Researcher: How does a binder grip a surface where greasy side chains lie among arginines and exposed loop backbone? That is the problem posed by this site on the bacterial UPF0102 protein HRUBRA_02194.

Target sequence: MPNGDDYEAATARWLAARGSRILTRNYRCRAGELDIVALAGGQLRFVEVRARSNPRFASAAASVDARKQDRLRRTAAHFLACRWRGAMPPCRFDVVVWEPDAQSGKLRPRLIENAF

Starting minibinder, 65 residues: MRRRETDEELRRRRRESLRMFRNWALIFIYIEEYGDGDGSSSEKGREMLEALIEQLREYLRVLLR

Co-folded model of the target and the binder:
């Protein structure tokens, strides 16, 4: 849940700087929404963007609950059925968490590959 | 030249591989639920099944190694 900050665009730029090709953002269907769909290293990545605003929930901020995971899988299936053409690459679900850097205190992104 | 994984590293790789396989299996099922049974879904279904089989092969490779 965004707290008035929209880190999705920042995440897309960060991933692109790291070599990802951003295929779409804010993909929506009846089943749910995908924040970022990217292709990197021959893998299709469905990236959920999270921001940690409360240190008490730091470990929970990185996790995606089971209902959300299922909605993301269903939305990814819709994307693959309707928007993807060609050979099916390996797919994975990643999370990017924006959390305070220990040195600067500024929110910095951290990639959690294969989060679920 | 060989590097031996710790038991913990191997268990983590197995969990990650199983995760990827599970996600593909569920995605394959959900694509069938969207039920574009108007013809185009059969080719997509075949492509997804091939991908699912490859993910299973990867999981088994990690499990057996």
């Amino acid at each position: 849940m965004p707290n008035g900050d929209d880190y999705e665009a920042a995440t897309a730029r960060w991933l692109a700087a790291r070599g990802s090709r951003i295929l779409t953002r804010n993909y929506r269907c009846r089943a749910g929404e995908l924040d970022i769909v990217a292709l990197a290293g021959g893998q299709l990545r469905f990236v959920e963007v999270r921001a940690r605003s409360n240190p008490r929930f730091a470990s929970a901020a990185a996790s995606v609950d089971a209902r959300k995971q299922d909605r993301l899988r269903r939305t990814a299936a819709h994307f693959l059925a309707c928007r993807w053409r060609g050979a099916m690459p390996p797919c994975r679900f990643d999370v990017v968490v924006w959390e305070p850097d220990a040195q600067s205190g500024k929110l910095r992104p951290r990639l959690i590959e294969n989060a679920f | 030249m060989r590097r031996r994984e710790t038991d913990e590293e191997l268990r983590r790789r197995r969990r990650e591989s199983l995760r990827m396989f599970r996600n593909w299996a569920l995605i394959f099922i959900y694509i069938e639920e969207y039920g574009d049974g108007d013809g185009s879904s059969s080719e997509k279904g075949r492509e997804m099944l091939e991908a699912l089989i490859e993910q299973l092969r990867e999981y088994l490779r990690v499990l057996l190694r």

Modeller: It has to cover the nonpolar surface without stranding polar groups away from water. All structures and binding effects here are computed, not measured. Each step is compared with the parent, the best design so far.

Researcher: If the binder mutation I27A were the only difference from the parent, would binding remain the same?

Modeller: No, it is predicted to fall sharply. I27, on the binder's first helix, rests against target A77 and F93. Alanine is probably too short to fill that hydrophobic space, and the variant has no reliable pose.

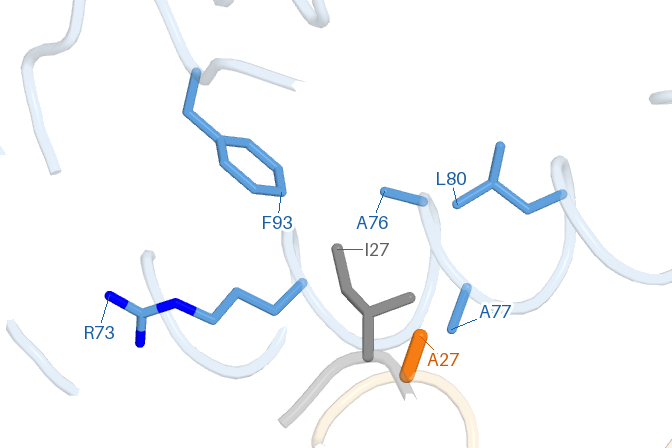
I27A, with the old side chain gray, the new one orange, and target residues including A77 and F93 blue. In every panel, a dashed line is a polar contact in that particular model; the description keeps to bonds found in a majority of the models.

Researcher: Is the M20H, N23A, I27Y variant expected to keep, gain or lose binding?

Modeller: It is likely to lose a great deal. On the first helix, M20 only grazes the target, but N23 hydrogen-bonds to target R73 and the F116 backbone while touching F93. Alanine cannot make those side-chain bonds, and tyrosine may crowd the space I27 fills. Without a trustworthy pose, neither explanation is certain.

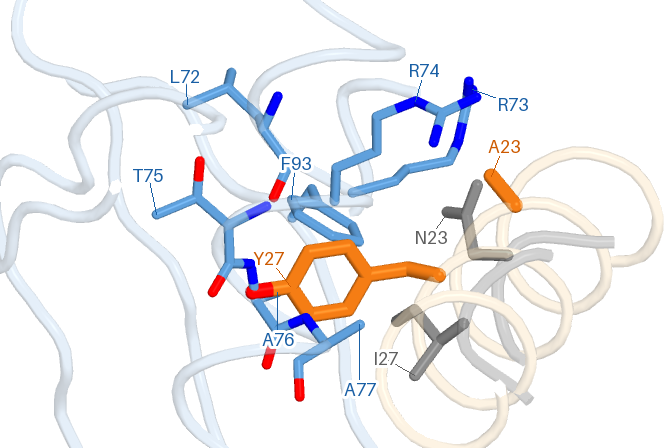
I27Y and N23A overlaid on the parent's pose, near target R73, A77 and F93.

Researcher: Does R19L with L26R reduce binding?

Modeller: Yes, predicted binding drops steeply. In the parent's first helix, R19 hydrogen-bonds to the target's N114 backbone and lies against F116, while L26 leans on target R73. Leucine cannot make that bond, and an arginine at 26 may repel R73, though the variant's placement is unresolved.

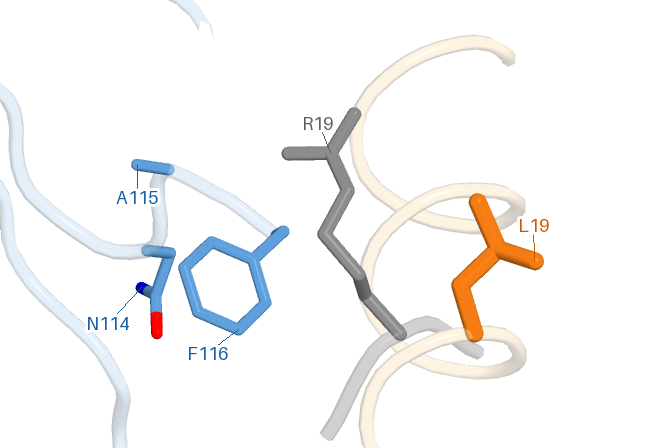
R19L overlaid on the parent's pose, beside target N114, A115 and F116.

Researcher: Say whether R19D with N23M raises binding.

Modeller: It doesn't; modelled binding is far lower, with no dependable pose. Both binder positions lose their side-chain hydrogen-bond donors, which plausibly loosens the hold on the target backbone at N114 and F116.

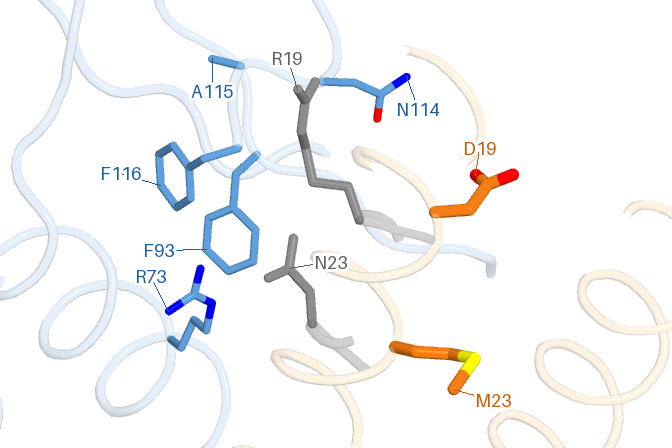
N23M and R19D overlaid on the parent's pose, near target R73, F93, N114 and F116.

Researcher: Is binding diminished in the R19Q variant?

Modeller: No, it is predicted to be about the same. Glutamine loses the bond to the target's N114 backbone but still lies against F116, and binder K44 gains contact with target A81. That hydrogen bond alone therefore seems dispensable. The parent stays.

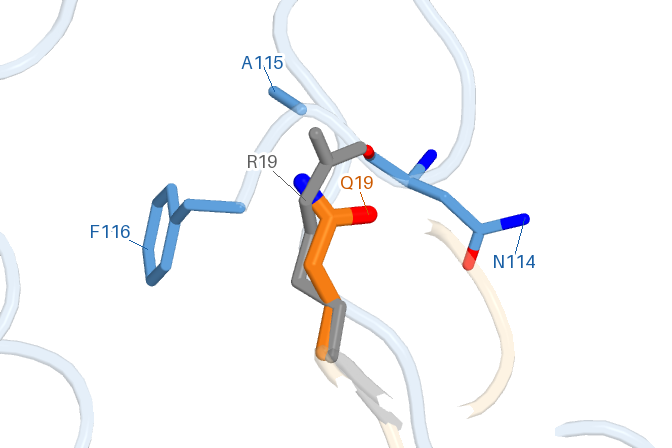
R19Q beside target N114, A115 and F116.

Researcher: If N23L, Y30Q and Y34E were the only differences, would binding remain the same?

Modeller: No, a large decrease is expected. The binder's first-helix tyrosines lie along a target helix, with Y30 hydrogen-bonding to target D70 and Y34 covering target R74, A77 and H78. Losing both rings and the bonds of N23 probably removes too much, and no clear pose emerges.

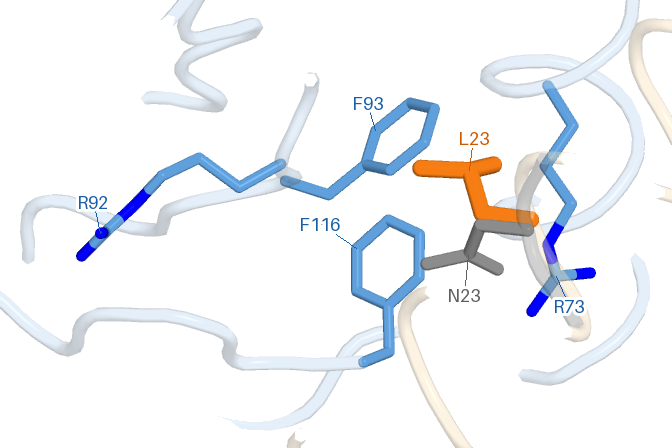
N23L overlaid on the parent's pose, near target R73, F93 and F116.

Researcher: Should M20S, Y30N and Y34L together keep, gain or lose binding?

Modeller: They are likely to lose binding. Binder N23 survives this time, yet the placement is again uncertain. Smaller side chains may cover the target helix less well than the tyrosines, although M20S could contribute.

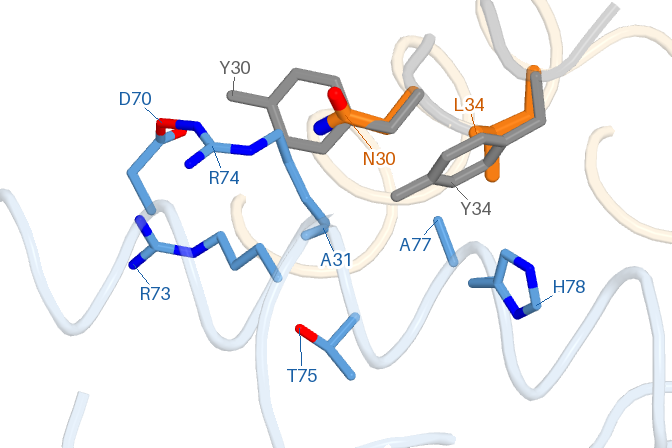
Y34L and Y30N near target D70, R74, A77 and H78.

Researcher: Does R22F with N23L reduce binding?

Modeller: Yes, greatly, in the prediction. Binder R22, on the first helix, sits near the like-charged target R73, so replacing it could ease repulsion. But leucine cannot reproduce the hydrogen bonds of N23, which may be the cost. There is no convincing pose to check this against.

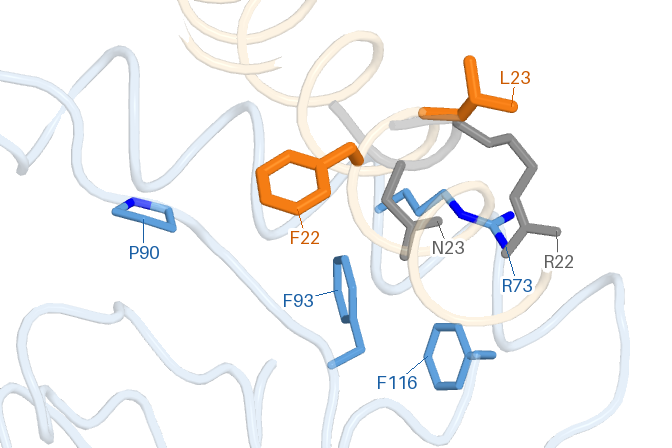
N23L and R22F overlaid on the parent's pose, near target R73, F93 and F116.

Researcher: Say whether R22H alone raises binding.

Modeller: It doesn't; computed binding is flat. Histidine makes no lasting target contact, and binder W24 trades contact with target P90 for L80. The repulsion from target R73 apparently costs little, and the parent is retained.

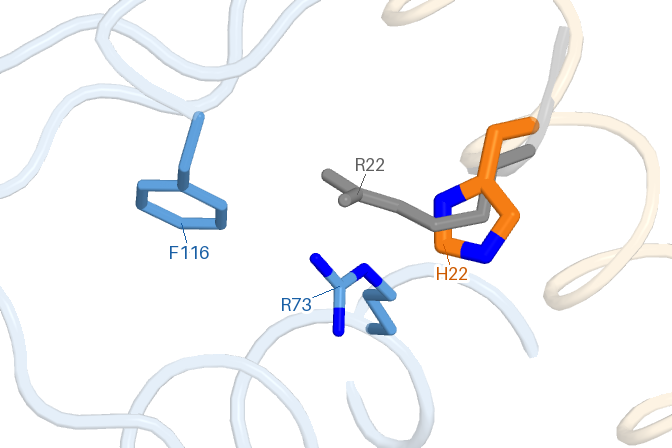
R22H near target R73 and F116.

Researcher: Is binding diminished in the E47D variant?

Modeller: No, it is expected to hold. E47, on the binder's second helix, only brushes target G86 and M88, and the shorter aspartate just brushes M88. Binder I31 gains contact with target L80, to no evident benefit. The starting design remains the parent.

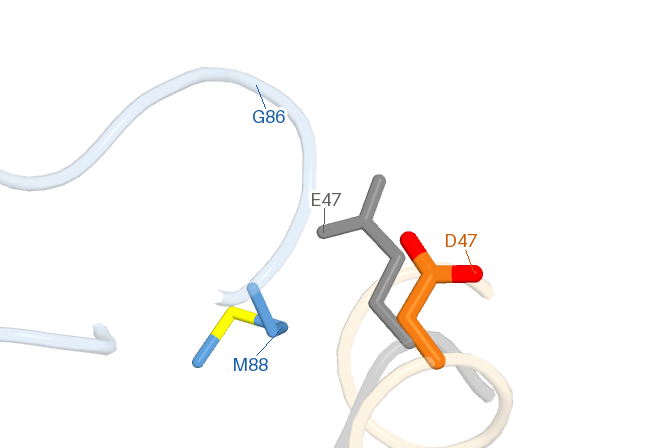
E47D beside target G86 and M88.

Researcher: If W24Q were the only difference, would binding remain the same?

Modeller: No, it is predicted to increase. The first-helix tryptophan lies against target M88, P90 and C91, whereas glutamine hydrogen-bonds to the backbone of P89 and C91. Its amide probably satisfies polar groups that the ring only covered. W24Q is carried forward.

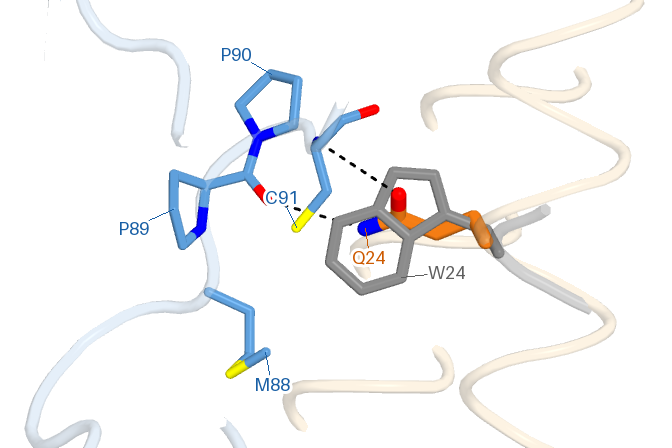
W24Q beside target M88, P89, P90 and C91.

Researcher: Is adding E47S and M48A expected to keep, gain or lose binding?

Modeller: A gain is likely. On the second helix, S47 hydrogen-bonds to the target's M88 backbone, and A48 touches M88 as the methionine did. Binder I31 now reaches target M88 and binder K44 meets target A81, while binder Y30 loses its packing against target D70. Smaller side chains may let the target loop settle closer, though neither mutation is isolated. Both join the parent.

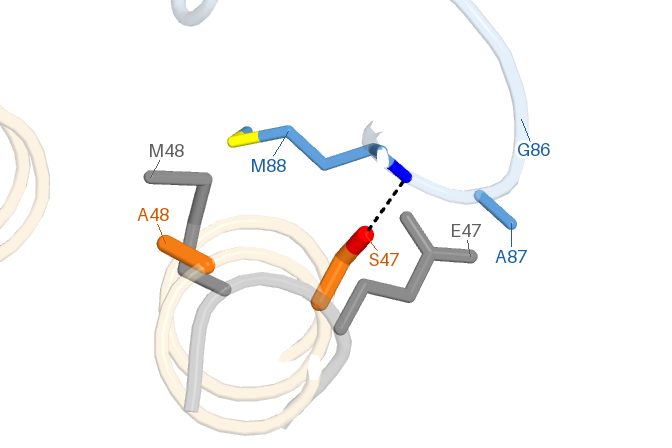
E47S and M48A beside target G86, A87 and M88.

Researcher: Does R22I with Q55F reduce binding?

Modeller: Yes, the predicted loss is large. Q55, on the second helix, only skims target P90, and neither new side chain holds a target contact. Elsewhere, packing shifts and binder K44 loses its hydrogen bonds to the target backbone at L80 and W84. That may account for the loss, but the contacts at the mutated positions don't explain it.

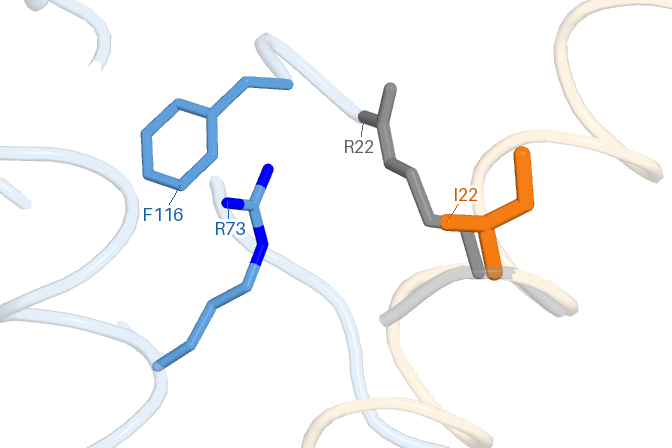
R22I near target R73 and F116.

Researcher: Say whether E16Q with Q55L raises binding.

Modeller: It doesn't; it lowers predicted binding. E16, on the first helix, hardly reaches target N114, whereas Q16 nestles against it and forms hydrogen bonds. L55 still only skims target P90. Binder K44 gains a bond to the target's A81 backbone, but binder A51 loses contact with target M88. These changes don't clearly explain the decline, and the parent stays.

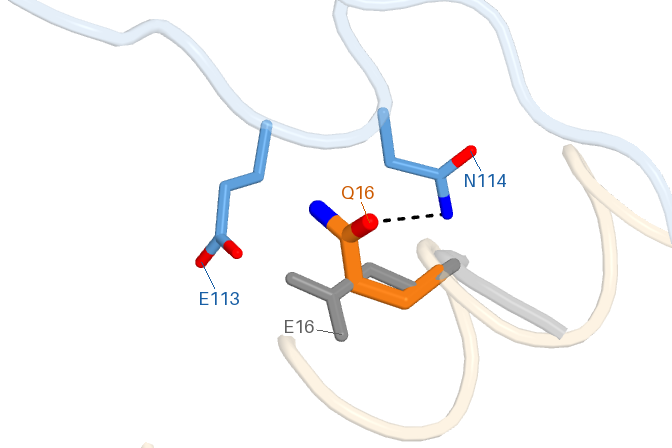
E16Q beside target E113 and N114.

Researcher: Is binding diminished in the E16Q, I31M, A51Q variant?

Modeller: No, it is predicted to be enhanced. Q16 again bonds to target N114. M31, on the first helix, touches target A77, L80 and M88, as isoleucine did. On the second helix, where A51 simply touched target M88, Q51 hydrogen-bonds to its backbone and extends along P89 and P90.

Binder Y30 also regains its packing on target D70, and binder K44 bonds to the target's A81 backbone. A fuller grip on the loop is a plausible cause, but no single mutation can take the credit. All three are carried forward.

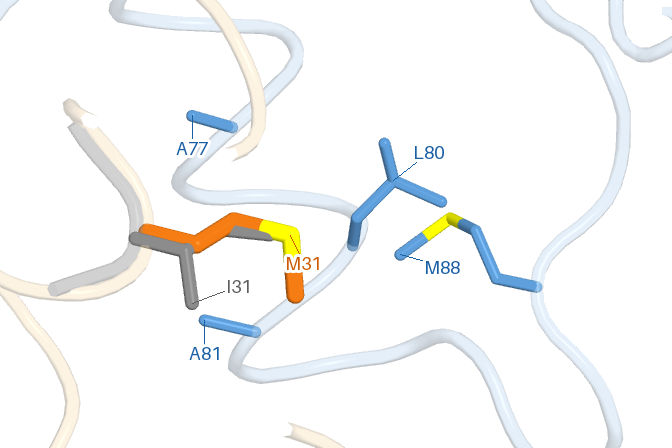
I31M among target A77, L80, A81 and M88.

Researcher: If Q24F and L26D were the only differences from this parent, would binding remain the same?

Modeller: Yes, roughly, as modelled. F24 gives up the glutamine's backbone bonds and lies against target M88 and C91. D26 keeps leucine's contact with target R73 and adds a salt bridge, but sits near the like-charged target D70. Binder Q16 and M20 lose some contact, while binder I27 reaches target A76. Gains and losses may cancel, and the parent is kept.

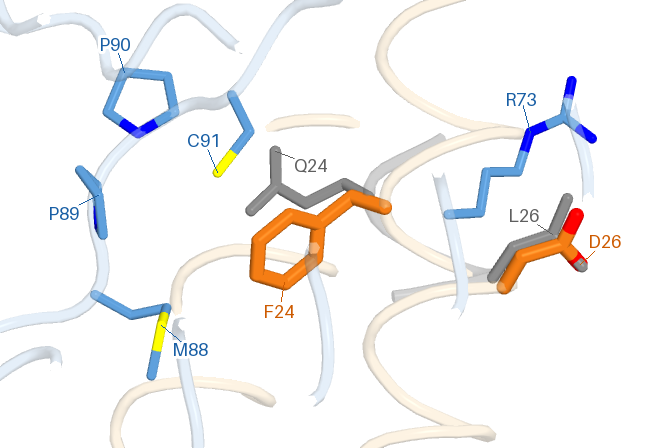
Q24F and L26D near target R73, M88, P89 and C91.

Researcher: Is the Q16K, R19Y, A48K variant expected to keep, gain or lose binding?

Modeller: It is likely to lose heavily. In the parent, Q16 bonds to target N114, R19 to the target backbone at N114 and A115, and A48 sits against target M88. The mutations may disrupt those bonds and crowd the loop, but the variant cannot be placed with confidence.

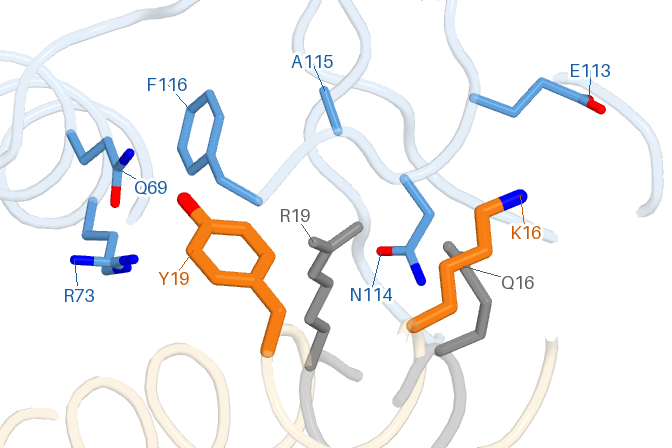
R19Y and Q16K overlaid on the parent's pose, near target E113, N114, A115 and F116.

Researcher: Which design comes out best overall?

Modeller: The one carrying E16Q, W24Q, I31M, E47S, M48A and A51Q. Its predicted binding is far better than the starting design's, and its interface is modelled with confidence.

Final sequence: MRRRETDEELRRRRRQSLRMFRNQALIFIYMEEYGDGDGSSSEKGRSALEQLIEQLREYLRVLLR

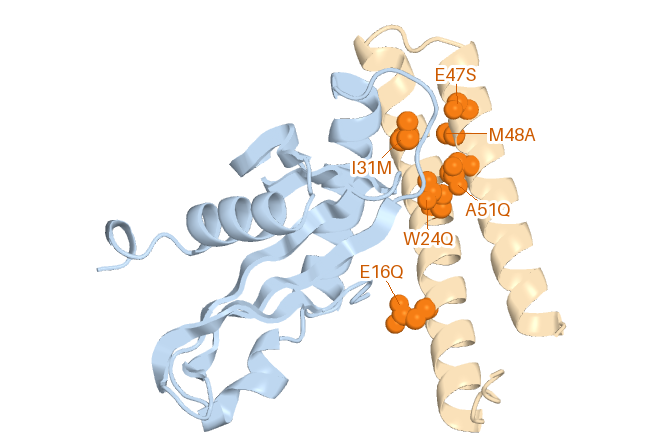
The final complex, with the target pale blue, the binder pale orange, and side chains that differ from the start as orange spheres.

Researcher: What does this target want from a binder?

Modeller: The predictions favor a hydrophobic center ringed by hydrogen bonds. On the binder, that means an aliphatic side chain like isoleucine at 27, against target A77 and F93, with a nonpolar neighbor at 31. They also favor keeping the binder's N23 amide and its tyrosines at 30 and 34, though that evidence comes only from combined mutations.

Facing the target stretch from M88 to C91, they favor neutral side chains that bond to backbone: glutamine at 24 and 51, and serine at 47 beside a small residue at 48. Binder K44 reaches the target backbone nearby. Near the target's end, glutamine at 16 fits in some combinations, and either arginine or glutamine serves at 19.

They argue against shrinking position 27 to alanine, and against combinations that make 23 nonpolar, remove both tyrosines or add positive charge facing this arginine-rich surface.